User: The target is a protein-disulfide isomerase from Acidobacteriaceae, possibly a single domain of it, and the binder is a 68-residue minibinder.

Target sequence: MTKKLSLPVSEDDHAQGNARAAVTLVEYGDYQCPTCGVAYPIVKQLQKHFGDRLRFVHRNFPLTMHRYSEPAAETAEFAASEGKFWEMHDALYENQSEMSGDLFPELASELGLSPQKLEEALDGSNFTALIEKDIASGEASGVHGTPTFFLNGLRHDAPFDYETLKAAITAATEK

Starting design: SLFDWDKMSPEEKEELEKEFNRLIQAVIIAALQNGEGPTPEQEEILEEYGKYFPGYYLDLLAFFKMLQ

Structure prediction before any mutation:
Amino acid sequence: MTKKLSLPVSEDDHAQGNARAAVTLVEYGDYQCPTCGVAYPIVKQLQKHFGDRLRFVHRNFPLTMHRYSEPAAETAEFAASEGKFWEMHDALYENQSEMSGDLFPELASELGLSPQKLEEALDGSNFTALIEKDIASGEASGVHGTPTFFLNGLRHDAPFDYETLKAAITAATEK
Amino acid sequence: SLFDWDKMSPEEKEELEKEFNRLIQAVIIAALQNGEGPTPEQEEILEEYGKYFPGYYLDLLAFFKMLQ
């Protein structure tokens, strides 16, 4: 199998849902990527459908042609340092159409985080190493674009519409 | 050419990028829901945007290759 996740999911990952779920869905994603924006509500539907049977993991893969994707990833990691990763993750995708340098401090303020501390973290490149680790792990796993999904460590090379992903997750729970 | 790119401000170029992203999303949604490709009119516009945002365009082409 040449389509395996090279870095196993660990406690260092941003995971949502049941840690002991039968299926872990990993997404290498980019907050400015329009395709990831389409996938976002589909993942939410899947989480609602599968409940405790699904764990979702986000890993950063900001594409260099997306002007704001790396600052967005840094903003989510800043929120993670304050215990609000998933709130910022959701806010970034839900506001993707308004992506700009002004968006990030606005979202931080709405979540009760300091816009000033965010700006200092962005200026200081405080989360660059963490993001580069995610990028490197994605590249080692054969990720070349976003979104790229893995189900229990195996790359999903089919469409990511709700019904196709639902069937793939169901099959993975049945082994 | 549909755009006078060299005369556009950075703010105008940013708005074009947002418009391209919206068009890309609409095309992806249609492909995932109905198996439909871009219309000839959409394809012409996508190619024109692709001259100025080639990374987005190449990613869209890779998406359609994945569907094959």
């Amino acid at each position: 199998m040449t389509k395996k996740l090279s870095l196993p999911v660990s406690e260092d990952d941003h995971a949502q849902g049941n840690a002991r779920a039968a299926v872990t869905l990993v997404e290498y994603g980019d907050y400015q990527c329009p395709t990831c924006g389409v996938a976002y509500p589909i993942v939410k539907q899947l989480q609602k459908h599968f409940g405790d049977r699904l764990r979702f993991v986000h890993r950063n893969f900001p594409l260099t042609m997306h002007r704001y994707s790396e600052p967005a990833a840094e903003t989510a990691e800043f929120a993670a340092s304050e215990g609000k990763f998933w709130e910022m993750h959701d806010a970034l995708y839900e506001n993707q159409s308004e992506m700009s340098g002004d968006l990030f401090p606005e979202l931080a303020s709405e979540l009760g985080l300091s816009p000033q501390k965010l700006e200092e973290a962005l200026d200081g490149s405080n989360f660059t190493a963490l993001i580069e680790k995610d990028i490197a792990s994605g590249e080692a796993s054969g990720v070349h674009g976003t979104p790229t999904f893995f189900l229990n460590g195996l790359r999903h090379d089919a469409p990511f519409d709700y019904e196709t992903l639902k069937a793939a997750i169901t099959a993975a729970t049945e082994k | 050419s549909l755009f006078d790119w060299d005369k556009m401000s950075p703010e105008e170029k940013e708005e074009l990028e947002k418009e391209f992203n919206r068009l890309i999303q609409a095309v992806i949604i249609a492909a995932l829901q109905n198996g439909e490709g871009p219309t000839p009119e959409q394809e012409e516009i996508l190619e024109e945007y692709g001259k100025y945002f080639p990374g987005y365009y190449l990613d869209l082409l890779a998406f359609f290759k994945m569907l094959q």

How does the binder sit?

Advisor: Every structure and outcome here is computed, and none is a binding measurement. On binder helix 1, N21, I24 and Q25 gather around target P34, with Q25 hydrogen-bonding to its backbone and to target Q96. Binder Q25, I28 and I29 cover target V38, L32 meets target F160 and D161, and E14 forms a salt bridge with target R67. On helix 3, binder Y56 lies against target P34 and H66, F63 against target F160, and L67 against target P159.

User: Is A to E at position 26, together with G to A at position 55, favourable for binding?

Advisor: Favourable, by prediction, and this variant becomes the current lead. Position 26 has no lasting target contact either way. G55 only grazes target M65, whereas A55 rests against it. Binder Y56, D59 and M66 gain contacts with target Q32, P34 and F160 respectively, while E14 loses its salt bridge. The added methyl may fill a gap and steady helix 3, but the two mutations cannot be credited separately.

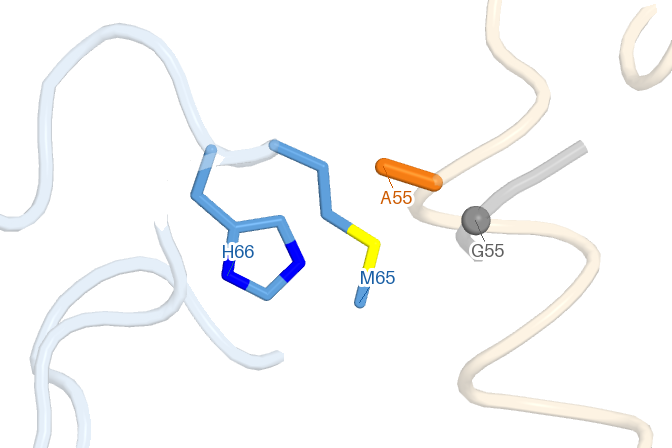
G to A at position 55 beside target M65 and H66, with the old side chain gray, the new one orange and target residues blue. The close-ups each come from a single predicted structure, whose polar contacts are dashed; the text goes by what most predictions agree on, which may be fewer bonds.

User: Does D to L at position 59 make a better or a worse binder?

Advisor: A worse one, the prediction says. D59, on helix 3, touches target P34 and hydrogen-bonds to target H66. Leucine gives up both and leans on target M65, and binder K18 loses its salt bridge to target E98. A hydrophobic contact apparently cannot replace the short polar link.

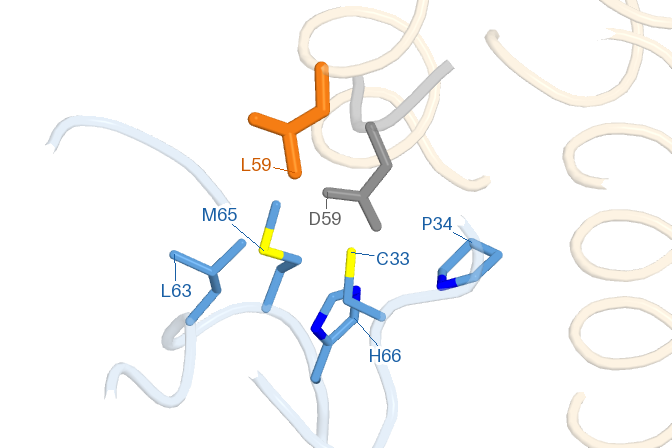
D to L at position 59, with target P34, M65 and H66.

User: With L to R at position 67, is the complex more or less stable?

Advisor: Less stable, as modelled. L67, near the end of helix 3, sits against target P159, which arginine hardly reaches. Binder D59 also loses target P34. The proline ring probably suits a compact hydrophobic partner better than a long charged one.

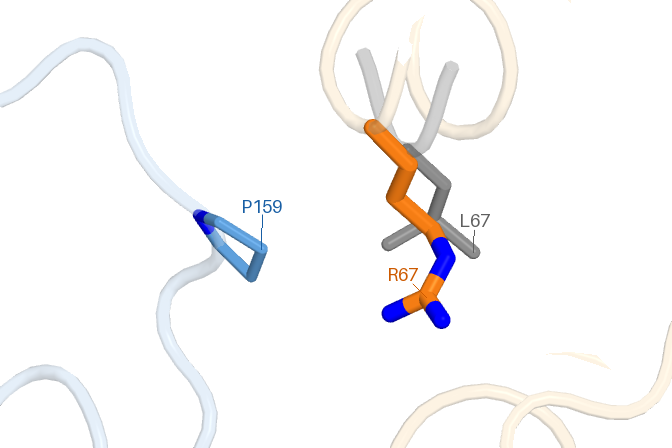
L to R at position 67, with target P159.

User: Characterise the outcome of E to G at position 14 plus L to V at position 32.

Advisor: Severely impaired binding is predicted, with no trustworthy placement of the binder. In the current lead, E14 hydrogen-bonds to target Y68, and L32 lies against target F160 and D161. Glycine removes a side chain and can loosen a helix, while valine shortens a hydrophobic contact. Either or both could be responsible.

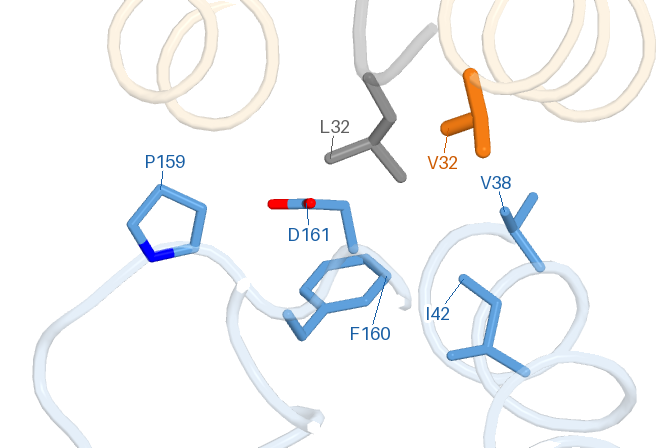
L to V at position 32, with target V38, F160 and D161.

User: Is D to R at position 59 favourable or unfavourable?

Advisor: Unfavourable in the model. Arginine reaches target L63, M65 and G145 and hydrogen-bonds to the backbone of target T146, but abandons aspartate's contacts with target P34 and H66. The salt bridge from binder K18 goes too. As with leucine, the new contacts seem not to repay the lost ones.

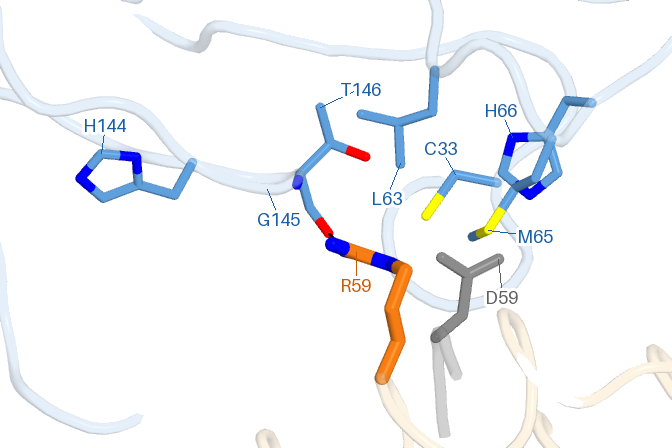
D to R at position 59, with target L63, M65, H66, G145 and T146.

User: Better or worse with L to K at position 32?

Advisor: Far worse, by prediction, and how the binder would sit becomes uncertain. Lysine might seem a partner for target D161, but leucine also covers target F160. Putting a charge against that hydrophobic surface is the likely cost.

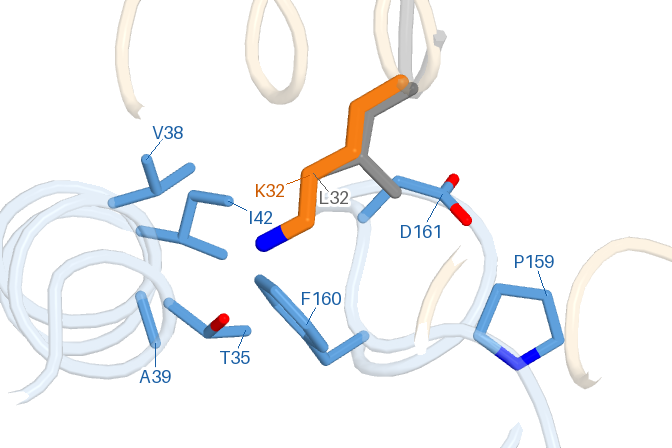
L to K at position 32, laid onto the earlier design's pose, with target V38, I42, F160 and D161.

User: What does L to T at position 67 do to the stability of the complex?

Advisor: The complex is expected to be less stable. Threonine keeps no regular contact with the target, so leucine's hold on target P159 is gone, and binder Y56 no longer rests on target Q32. Together with arginine, this suggests the position needs both reach and nonpolar character.

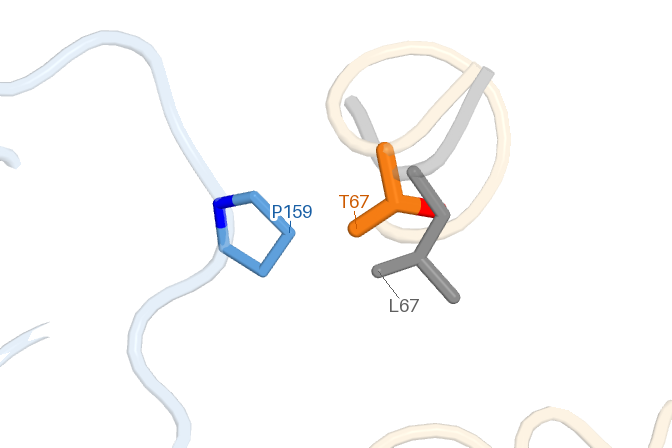
L to T at position 67, with target P159.

User: How would you characterise K to Y at position 18?

Advisor: Predicted binding is greatly impaired, and the model cannot settle on a reliable complex. In the current lead, K18 on helix 1 lies along target S97 and E98 and forms a salt bridge with E98. Tyrosine removes the charge and brings a bulky ring to this polar loop. Other variants lose that bridge at less cost, so the ring may matter too.

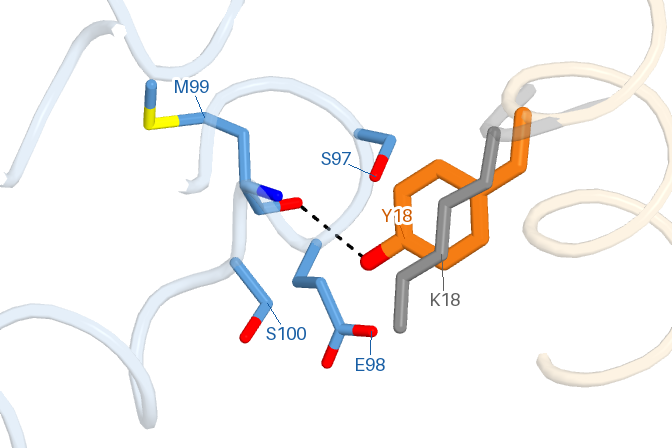
K to Y at position 18, with target S97 and E98.

User: Is Q to L at position 25, with F to Q at position 63, favourable?

Advisor: Strongly unfavourable, as computed, with no dependable binding arrangement. Q25 normally touches target P34 and V38 and hydrogen-bonds to target Q96, a bond leucine cannot make. F63 normally meets target F160, and glutamine removes that aromatic pairing. The pair does not show which loss matters more.

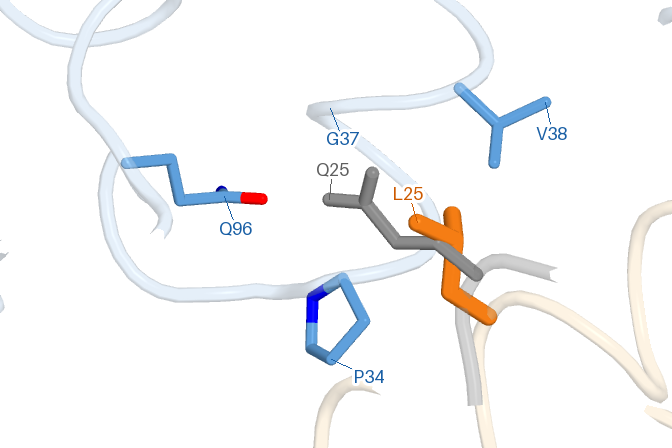
Q to L at position 25, with target P34, V38 and Q96.

User: Does F to Y at position 63 give a better or a worse binder?

Advisor: A worse binder is predicted. Tyrosine still meets target F160, but binder D59 loses target P34 and its hydrogen bond to H66, and binder Y56 loses its packing against target Q32. The added hydroxyl may nudge helix 3 out of place.

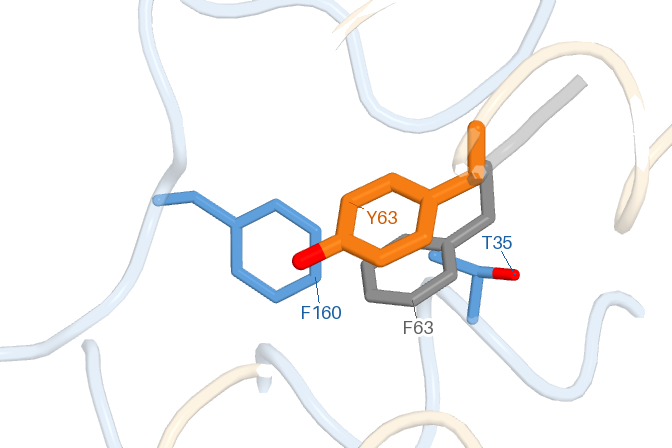
F to Y at position 63, with target T35 and F160.

User: Would I to V at position 24 leave the complex more or less stable?

Advisor: More stable, according to the prediction, and the variant becomes the current lead. Both side chains touch target P34 from helix 1, and nothing else changes, so the contacts do not explain the gain. The smaller valine may simply fit more comfortably.

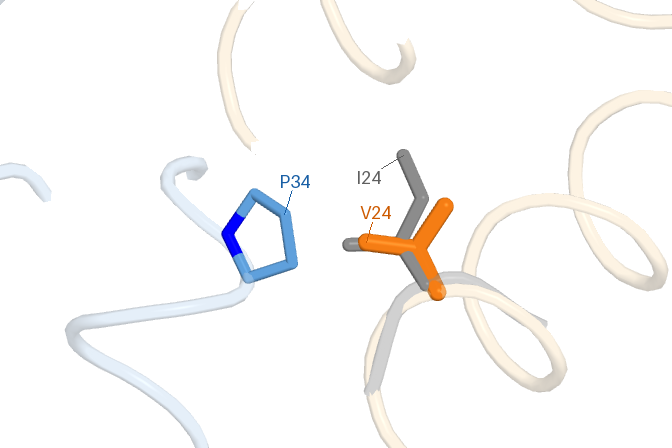
I to V at position 24, with target P34.

User: Characterise L to V at position 32 combined with A to G at position 55.

Advisor: Modelled binding is heavily impaired. V32 keeps target D161 but loses F160, and G55 only brushes target M65, where alanine rested. Binder Q25 also loses target V38, although binder R22 gains a salt bridge to target E98. Both mutations trim hydrophobic contact. Both variants containing V32 fare badly, which casts suspicion on it, though neither isolates it.

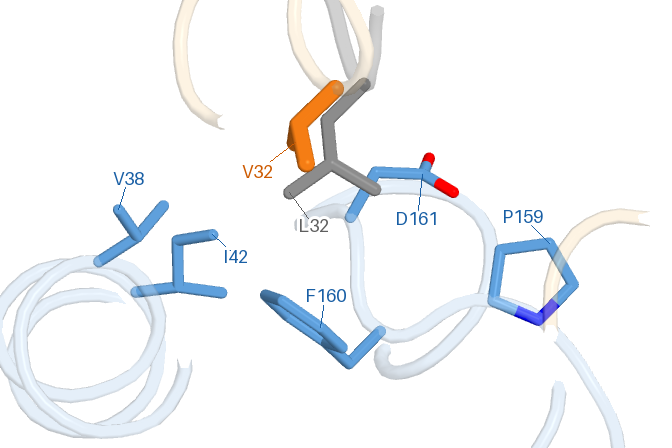
L to V at position 32, with target P159, F160 and D161.

User: Is V to I at position 24, along with A to V at position 55, favourable or unfavourable?

Advisor: Very unfavourable, by prediction. Position 24 still touches target P34 and position 55 still touches target M65, but binder L58 loses M65 and D59 loses P34. Restoring isoleucine undoes the earlier gain, yet the drop is larger than that alone suggests. Branched valine at 55 may crowd helix 3 away from the target.

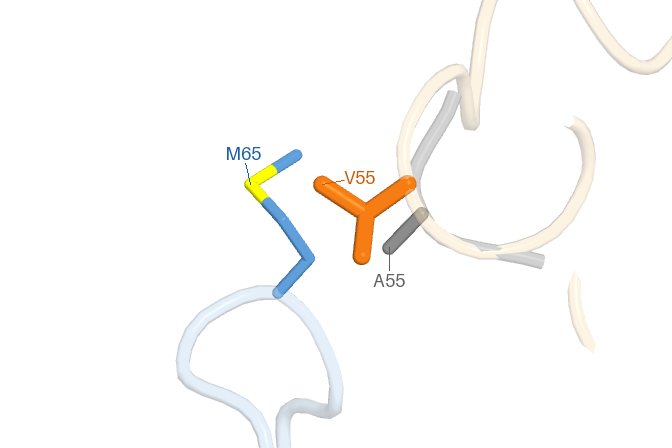
A to V at position 55 beside target M65, with the old binder laid onto the new pose.

User: Better or worse with Q to E at position 25?

Advisor: Much worse in the model, which finds no convincing way to dock it. Glutamate has nearly glutamine's shape, but it is charged and its side chain cannot donate a hydrogen bond. That probably suits neither the link to target Q96 nor the nonpolar surface of target P34 and V38.

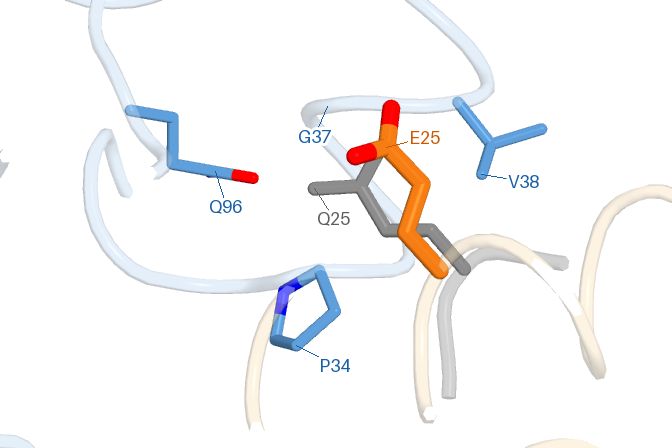
Q to E at position 25, with target P34, V38 and Q96.

User: Is the complex more or less stable with M to L at position 66?

Advisor: About equally stable, as predicted, so the current lead keeps M66. Either side chain lies against target F160 from helix 3, suggesting some freedom among hydrophobic residues of this size. Binder R22 gains a salt bridge to target E98 without evident benefit.

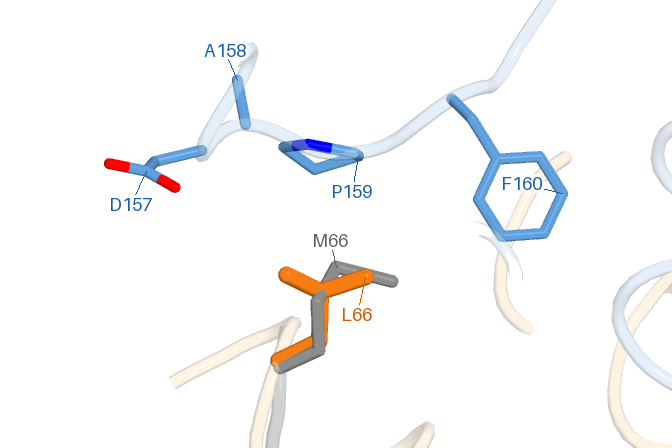
M to L at position 66, with target P159 and F160.

User: Characterise the outcome of D to E at position 59.

Advisor: Computed binding is sharply impaired. Glutamate keeps the charge and the hydrogen bond to target H66, but loses target P34, and binder L58 comes off target M65. The hydrogen bond alone is therefore not enough. Leucine, arginine and glutamate all lose P34, which suggests that aspartate's short, polar shape is what fits.

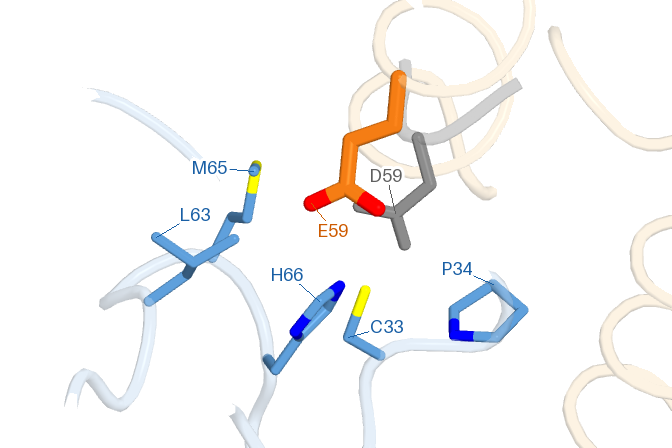
D to E at position 59, with target P34, M65 and H66.

User: Is N to H at position 21 favourable for binding?

Advisor: Favourable, the model predicts, and it becomes the current lead. By now N21, on helix 1, only skims target Q32, P34, Q96 and S97. Histidine settles against P34 and Q96 and hydrogen-bonds to Q96, while binder Q25 regains its bond to the backbone of target P34. A polar ring plausibly suits this spot because it offers a flat face to the proline and a hydrogen bond to the glutamine.

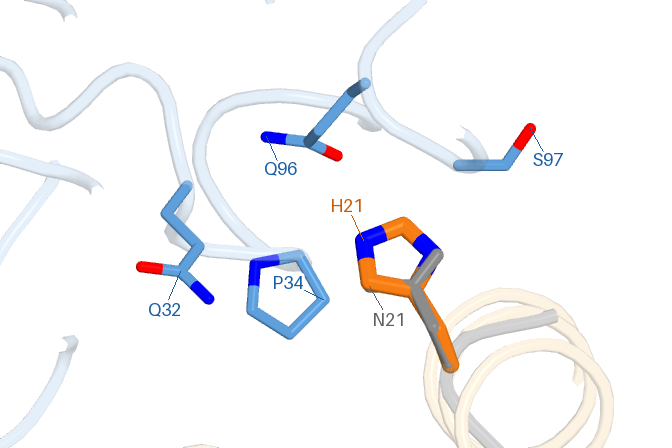
N to H at position 21, with target Q32, P34, Q96 and S97.

User: Which design comes out best overall?

Advisor: That latest variant, which is predicted to bind far better than the start and has a confidently modelled interface. It carries N to H at position 21, I to V at position 24, A to E at position 26 and G to A at position 55.

Final design: SLFDWDKMSPEEKEELEKEFHRLVQEVIIAALQNGEGPTPEQEEILEEYGKYFPAYYLDLLAFFKMLQ

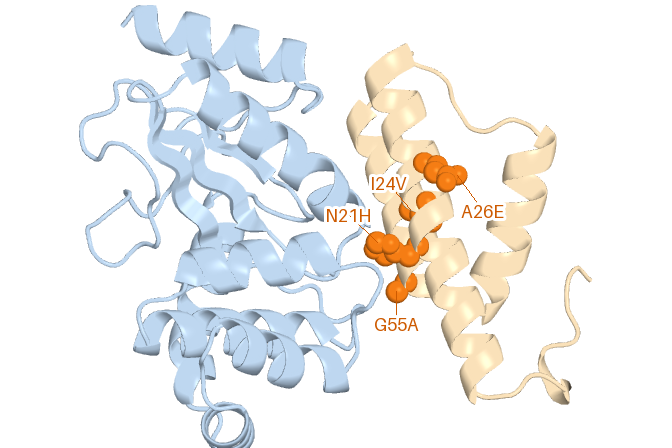
The whole final complex, with the target pale blue, the binder pale orange and the side chains that differ from the start as orange spheres.

User: What does this target want from a binder?

Advisor: The predictions favour a close fit around target P34, from binder H21, V24, Q25, Y56 and D59. That means a polar ring at 21 and a neutral amide at 25, both bonding to target Q96, a small hydrophobic residue at 24, and short aspartate at 59 to reach target H66.

They also favour hydrophobic cover nearby: binder I28 and I29 over target V38, and L32, F63, methionine or leucine at 66, and L67 across target P159 and F160. Beside target M65, binder A55 and L58 appear to fit, though alanine is never assessed alone. At the polar edge, they favour binder K18 opposite target E98.

They argue against charge at 25, 32 or 67, threonine at 67, tyrosine at 18 or 63, and larger side chains at 59, even when these pick up new contacts. Valine at 32 or 55 is also suspect, on evidence from paired mutations only.